Design of a minibinder against a Candidatus Sungbacteria protein

The target is a bacterial transcriptional activator domain-containing protein from Candidatus Sungbacteria, or possibly one domain of it.

Target sequence: MTLWHRTLSGERWATFSASKQVLMIGTELMRGQRWQELGDDEEARRSSERALELIDLTVADNRWRGKRVSLLRLRESLAEAYLNPREKPFRVLYERSLELASTGHDLDPG

Starting 64-residue binder: MPTPAEQLFEFMAEIADALDGGLYGPDGPDPENNEEFDKASDELYEKYADRLEKLLKLLRREKR

Backbone model:
């Protein structure tokens, strides 16, 4: 798997709001869906790789400690879609990320 | 009239378009230059930060 965010440390990632973290994950999933609909499996795979990197950084962020099961379930589903892109629609994964976006907002100070 | 969830979907689709045309587009930063790429990514998402906050507040109101 290719590392797309080599300088994006867990420390830097933790400076982002939880809402921004999920937005970045969700936009990569949306891009994957669009590439899949266009029939470009290679770009869909690359979008999945970027999303997996961001999810891994998010799982390591302590703000998500009580929600790790949801993040890991999303990661597992995305890894399946990465390996079998024609069998797993990205739209379902994207819709799960919207649910996490609401959760992330609740974790932000405000 | 779109629901807050539909508005968020269209908002994220708008950001995906901006990523494809800018950050990942032919005029975007070199993806092998991590520092340049991260800076461009931060600048792009900063443009959308206020709208994201407003939409998440609407979505949270529906959850009750």
């Amino acid at each position: 798997m290719t590392l797309w965010h080599r300088t994006l440390s867990g420390e830097r990632w933790a400076t982002f709001s939880a809402s921004k973290q999920v937005l970045m994950i969700g936009t990569e999933l949306m891009r994957g869906q669009r590439w899949q609909e266009l029939g470009d499996d290679e770009e869909a795979r690359r979008s999945s790789e970027r999303a997996l990197e961001l999810i891994d950084l998010t799982v390591a962020d302590n703000r998500w400690r009580g929600k790790r099961v949801s993040l890991l379930r999303l990661r597992e589903s995305l890894a399946e879609a990465y390996l079998n892109p024609r069998e797993k629609p990205f739209r379902v994964l994207y819709e799960r990320s919207l649910e996490l976006a609401s959760t992330g907002h609740d974790l932000d100070p405000g | 009239m779109p629901t807050p969830a539909e508005q968020l979907f269209e908002f994220m689709a708008e950001i995906a378009d901006a990523l494809d045309g800018g950050l990942y587009g032919p005029d975007g930063p070199d993806p092998e230059n991590n520092e340049e790429f991260d800076k461009a990514s931060d600048e792009l998402y900063e443009k959308y930060a206020d709208r994201l906050e407003k939409l998440l507040k609407l979505l949270r109101r529906e959850k009750r």

The site is mostly helical. Binder helix 1 lies across target L23, T27, M30, Y94 and L98, and its D17 and D20 pair with target R34 and R31. Helix 2 brings acidic side chains to target R12 and K20 and ends near target H105. All structures and binding outcomes here are computer predictions, not measurements. Edits always refer to binder residues.

1. M12->T + D38->E likely leaves complex formation about unaffected. The shorter T12 trades target L23 and G26 for M30 and a hydrogen bond to Y94. Binder E38 keeps the salt bridge to target R12 and adds hydrogen bonds to nearby backbone. The starting design remains the current lead.

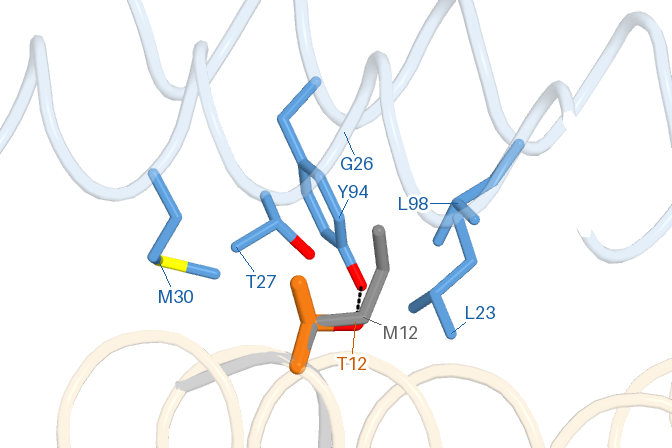
M12->T near target T27, M30 and Y94, with the old side chain gray, the new one orange and target residues blue. Each close-up shows one of several predicted models, with close polar atoms joined by dashes; the text counts only contacts that most of the models share.

2. The L23->Q + N34->H variant looks like a worse binder than the current lead in the model. Binder L23 has no stable target contact, while N34 rests on target R6 and T7. The variant cannot be placed reliably, so its contacts offer no explanation.

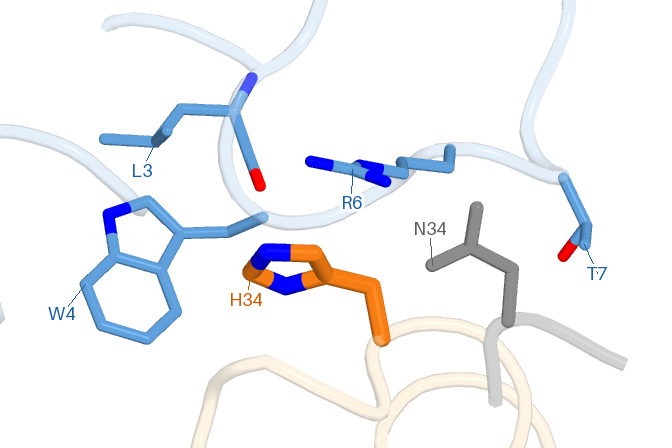
N34->H near target W4, R6 and T7.

3. Where M12->T + R60->I is made, predicted affinity climbs, and both edits carry forward. T12 again hydrogen-bonds to target Y94. Position 60 gives up its polar bonds to target H105 and D106 and lies against S102 and H105. Since T12 also appears in the neutral first variant, nonpolar packing by I60 may account for the gain, though neither edit is tested alone.

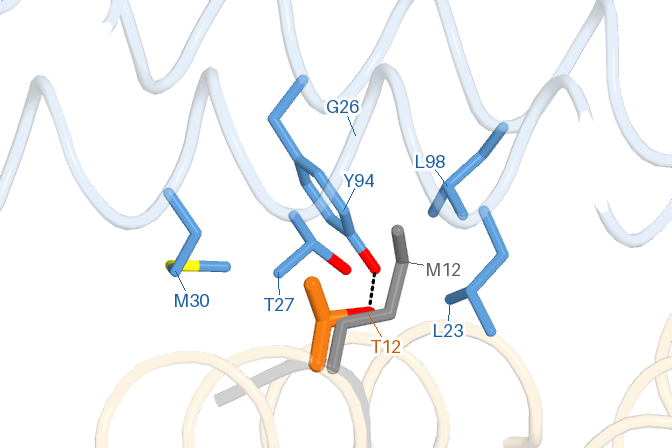
M12->T among target L23, T27, M30 and Y94.

4. Set against the current lead, the Y24->K variant is predicted to bind more weakly. The tyrosine hydrogen-bonds to target E28 and leans on R31 and R50. Lysine loses these contacts and puts a positive charge beside target R31, and the pose shifts, plausibly through repulsion.

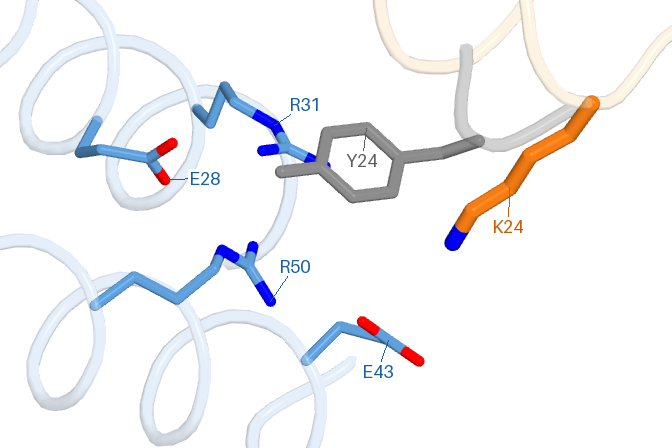
Y24->K near target E28, R31 and R50.

5. For Y24->W, the computed call is weakened binding. Tryptophan keeps target R31 and R50 and reaches W4, but lacks the hydrogen bond to E28. Both replacements lose that bond, which suggests that the tyrosine hydroxyl matters more than added bulk.

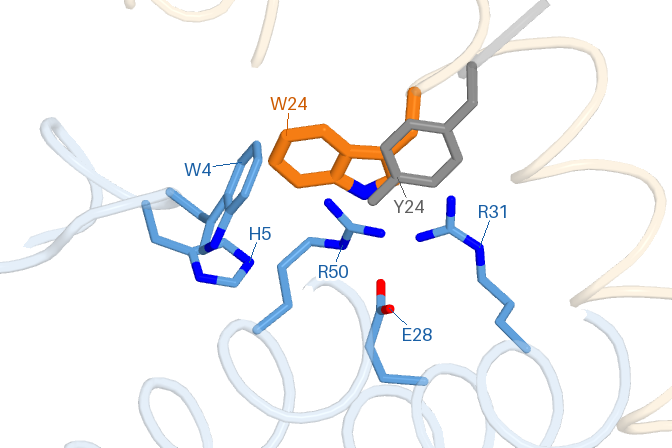
Y24->W near target W4, E28, R31 and R50.

6. L59->Y + R61->K likely favors complex formation, and the variant becomes the current lead. L59 only grazes target L98 and S102, whereas the larger tyrosine settles on L98. Position 61 makes no lasting contact in either form, so better coverage of the target leucine is a plausible but unproven cause.

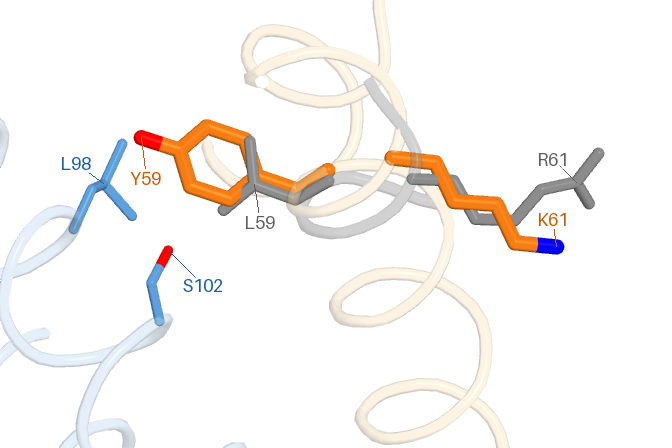
L59->Y + R61->K with target L98 and S102.

7. The L8->G + F9->Y variant looks like a far worse binder in the prediction, with no dependable pose. In the current lead, the binder L8 backbone hydrogen-bonds to target Y94, and F9 contacts target M30, R91 and Y94. Glycine may destabilize helix 1, but the added hydroxyl could also contribute.

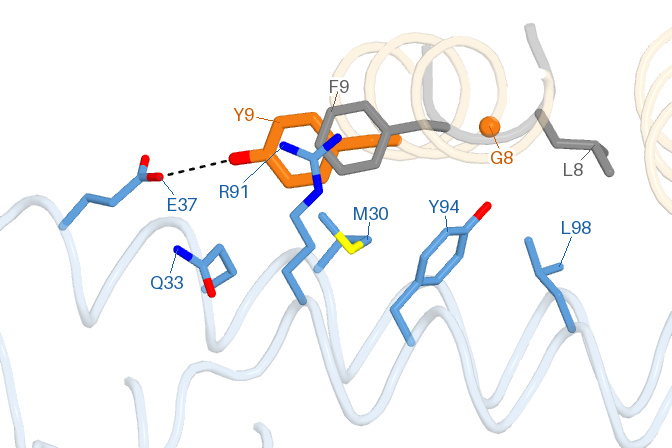
L8->G + F9->Y near target M30, R91, Y94 and L98.

8. With N34->D, modelled affinity climbs, and the edit is kept. Aspartate stays on target T7 and adds a salt bridge to R6. The two side chains are similar in size, so the new charge probably explains the gain.

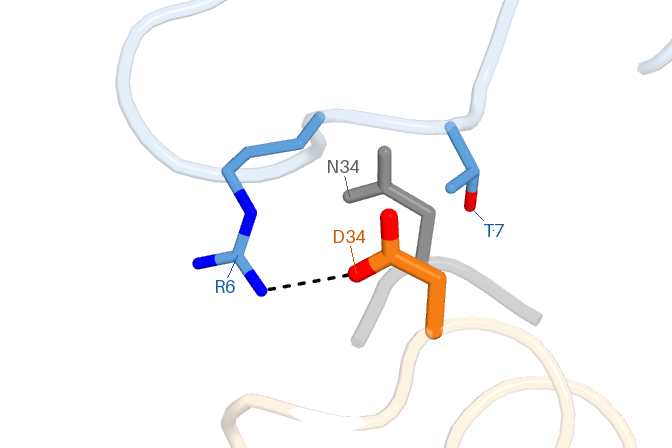
N34->D beside target R6 and T7.

9. Compared with the current lead, the T12->D + I60->Q variant is expected to bind far more weakly. D12 hydrogen-bonds to target T27 and Y94 but loses packing against T27 and M30. Binder Q60 keeps its neighbors and adds a bond to the target A101 backbone. The cost of burying a carboxylate in a largely nonpolar patch may outweigh these extra bonds.

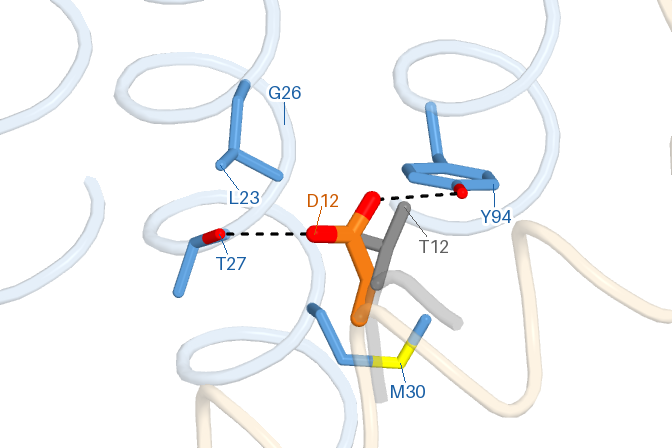
T12->D near target T27, M30 and Y94.

10. For F37->Y + D38->E, the prediction is weakened binding. F37 has no regular partner, and Y37 only brushes target W4. Binder E38 preserves the bonds to target T7 and R12, while binder L52 loses target S19. These small changes do not clearly explain the decline.

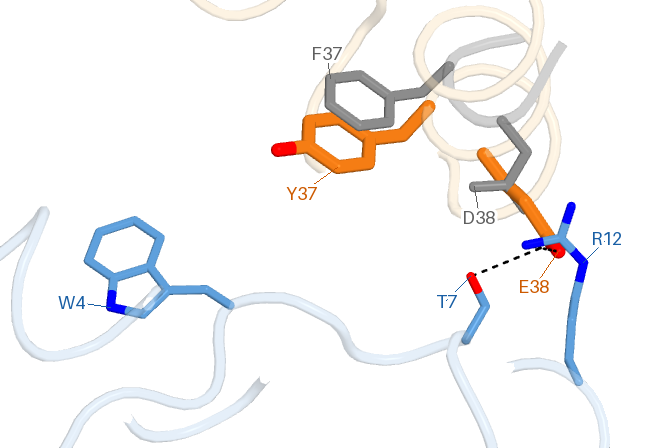
F37->Y + D38->E near target W4, T7 and R12.

11. D34->H + E53->I is predicted to favor complex formation strongly, and both edits are adopted. H34 loses the salt bridge to target R6 and finds no stable partner. Binder I53 loses the hydrogen bond to target H105 and only skims the region around K20. Elsewhere, binder L8, A16 and D20 gain contacts with target L98, R31 and W35, respectively. The benefit may come from resettling of the interface, since the edited residues' own contacts do not account for it.

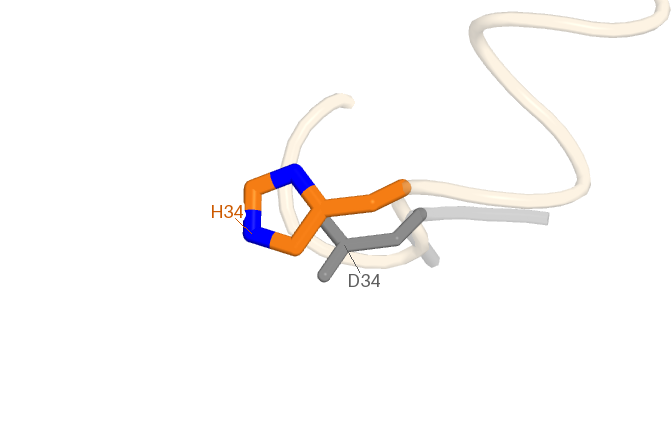
D34->H, with the old binder laid onto the new pose and no target residue close enough to draw.

12. On this new background, the F37->Y + D38->E variant looks like a far worse binder in the model. In the current lead, F37 now rests on target R50, while binder D38 pairs with that arginine and hydrogen-bonds to target S9. Both replacements contact only target T7. Losing those interactions may explain why the pair costs more than in variant 10.

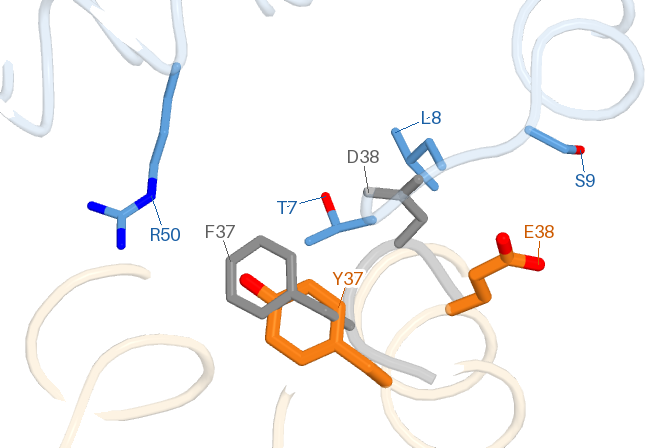
F37->Y + D38->E near target T7, S9 and R50.

13. Where L23->Q + P29->F is made, predicted affinity falls steeply. Neither original residue holds a target contact, nor does F29. Binder Q23 hydrogen-bonds to target R31, while its neighbor Y24 loses both target E28 and R31. Glutamine may displace the tyrosine, or removing proline may reshape the loop.

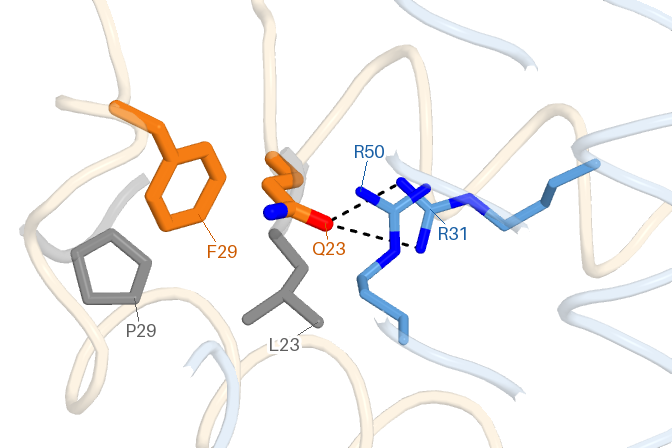
L23->Q + P29->F with target R31 and R50.

14. Against the current lead, the F9->A + F37->Y variant is computed to bind far more weakly. The edits remove a ring that contacts target M30, R91 and Y94 and alter another that contacts target R50. No reliable pose emerges to show which change is responsible.

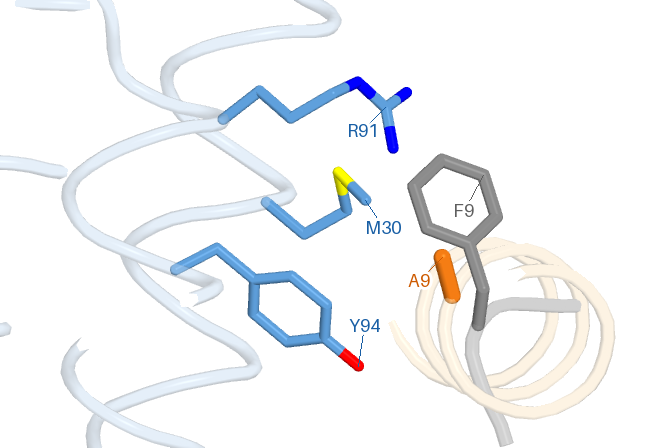
F9->A near target M30, R91 and Y94.

15. For Y45->K + A49->D, the computed call is greatly weakened binding. Y45 covers target M24 and T27, whereas lysine scarcely reaches K20. Position 49 turns its contact with target K20 into a salt bridge, but the pose moves, and binder T12, I15 and L19 each lose packing. The new charge pair apparently cannot replace the lost surface.

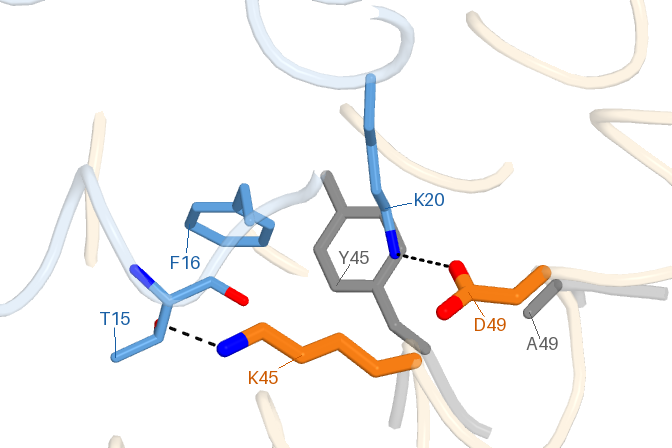
Y45->K + A49->D near target F16 and K20, with the old binder laid onto the new pose.

16. L19->F is expected to disfavor complex formation strongly. Leucine lies along target R31, but phenylalanine sits on T27. Binder I15 loses that threonine, and binder D20 loses its packing against target R31 and its hydrogen bond to W35. The ring seems too bulky for this closely fitted stretch.

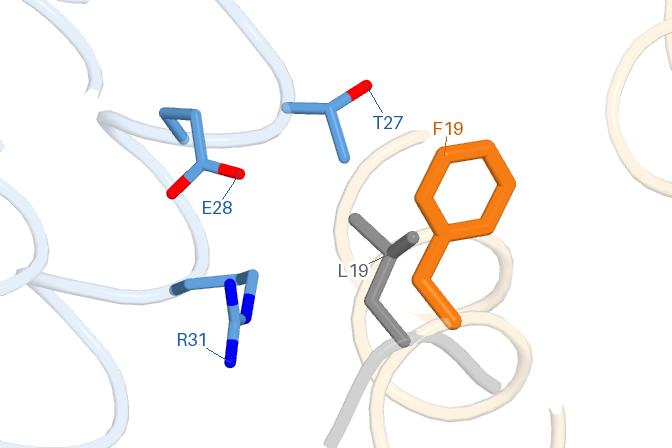
L19->F near target T27, E28 and R31.

17. The D20->N + F37->W variant looks like a far worse binder in the prediction. N20 still contacts target R31 and W35, but a hydrogen bond replaces the salt bridge. Binder W37 leaves target R50, and binder Y24 loses target E28. Lost charge and lost packing may both contribute.

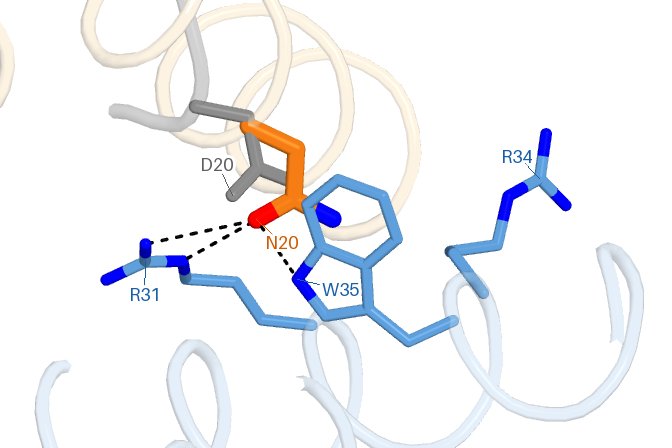
D20->N near target R31, R34 and W35.

18. With F9->A + A49->I, predicted affinity climbs, and both edits are kept. A9 retains target Y94 but releases M30 and R91. Binder I49 stays on target K20, perhaps covering more of its aliphatic stem, and binder H34 gains target M1. The ring at position 9 is dispensable here, which casts suspicion on Y37 in variant 14.

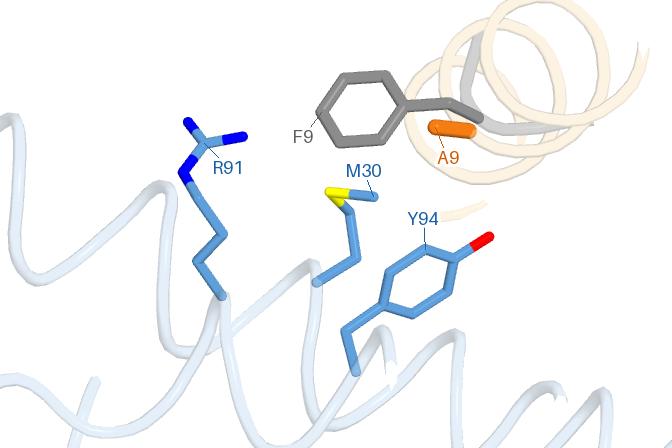
F9->A beside target M30, R91 and Y94.

Variant 18 is the best design overall, with a confidently modelled interface and far better predicted binding than the start. It carries F9->A + M12->T + N34->H + A49->I + E53->I + L59->Y + R60->I + R61->K.

Final sequence: MPTPAEQLAEFTAEIADALDGGLYGPDGPDPENHEEFDKASDELYEKYIDRLIKLLKLYIKEKR

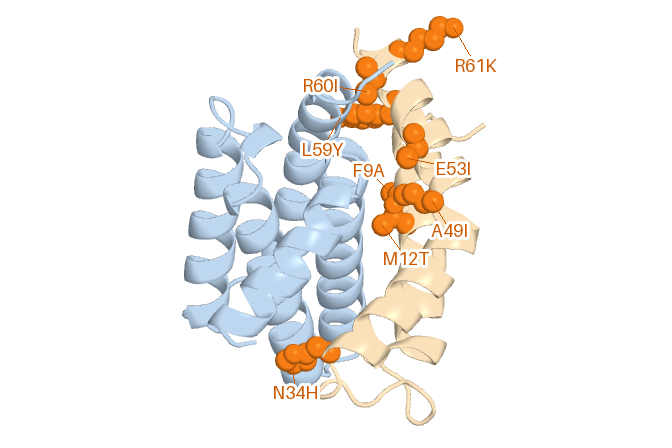
The final complex, with the target pale blue, the binder pale orange and side chains that differ from the start as orange spheres.

The predictions favor an uncharged face on helix 1, where binder L8, A9, T12, A13, I15 and A16 cover target T27, M30, Y94 and L98. Beside it, target R31 and R34 are met by acidic binder residues at 20 and 17 and a leucine at 19, while a tyrosine at 24 bonds to target E28. The preferences at 19 and 24 are the clearest because they rest on single edits.

On helix 2, the favored design has aspartates at 38 and 42 facing target R12, tyrosines at 45 and 59 on target M24 and L98, and isoleucines at 49 and 60 against target K20 and H105. Binder H34 and I53 are favored as a pair, for unclear reasons.

The predictions argue against phenylalanine at binder position 19 and lysine or tryptophan at 24. Paired edits also warn, less specifically, against glycine at 8, aspartate at 12, loss of charge at 20, glutamine at 23, larger aromatics at 37 and lysine at 45. Several variants add polar bonds yet fare far worse, so the predictions favor preserving the packing around target T27, M30 and R31 over adding such bonds.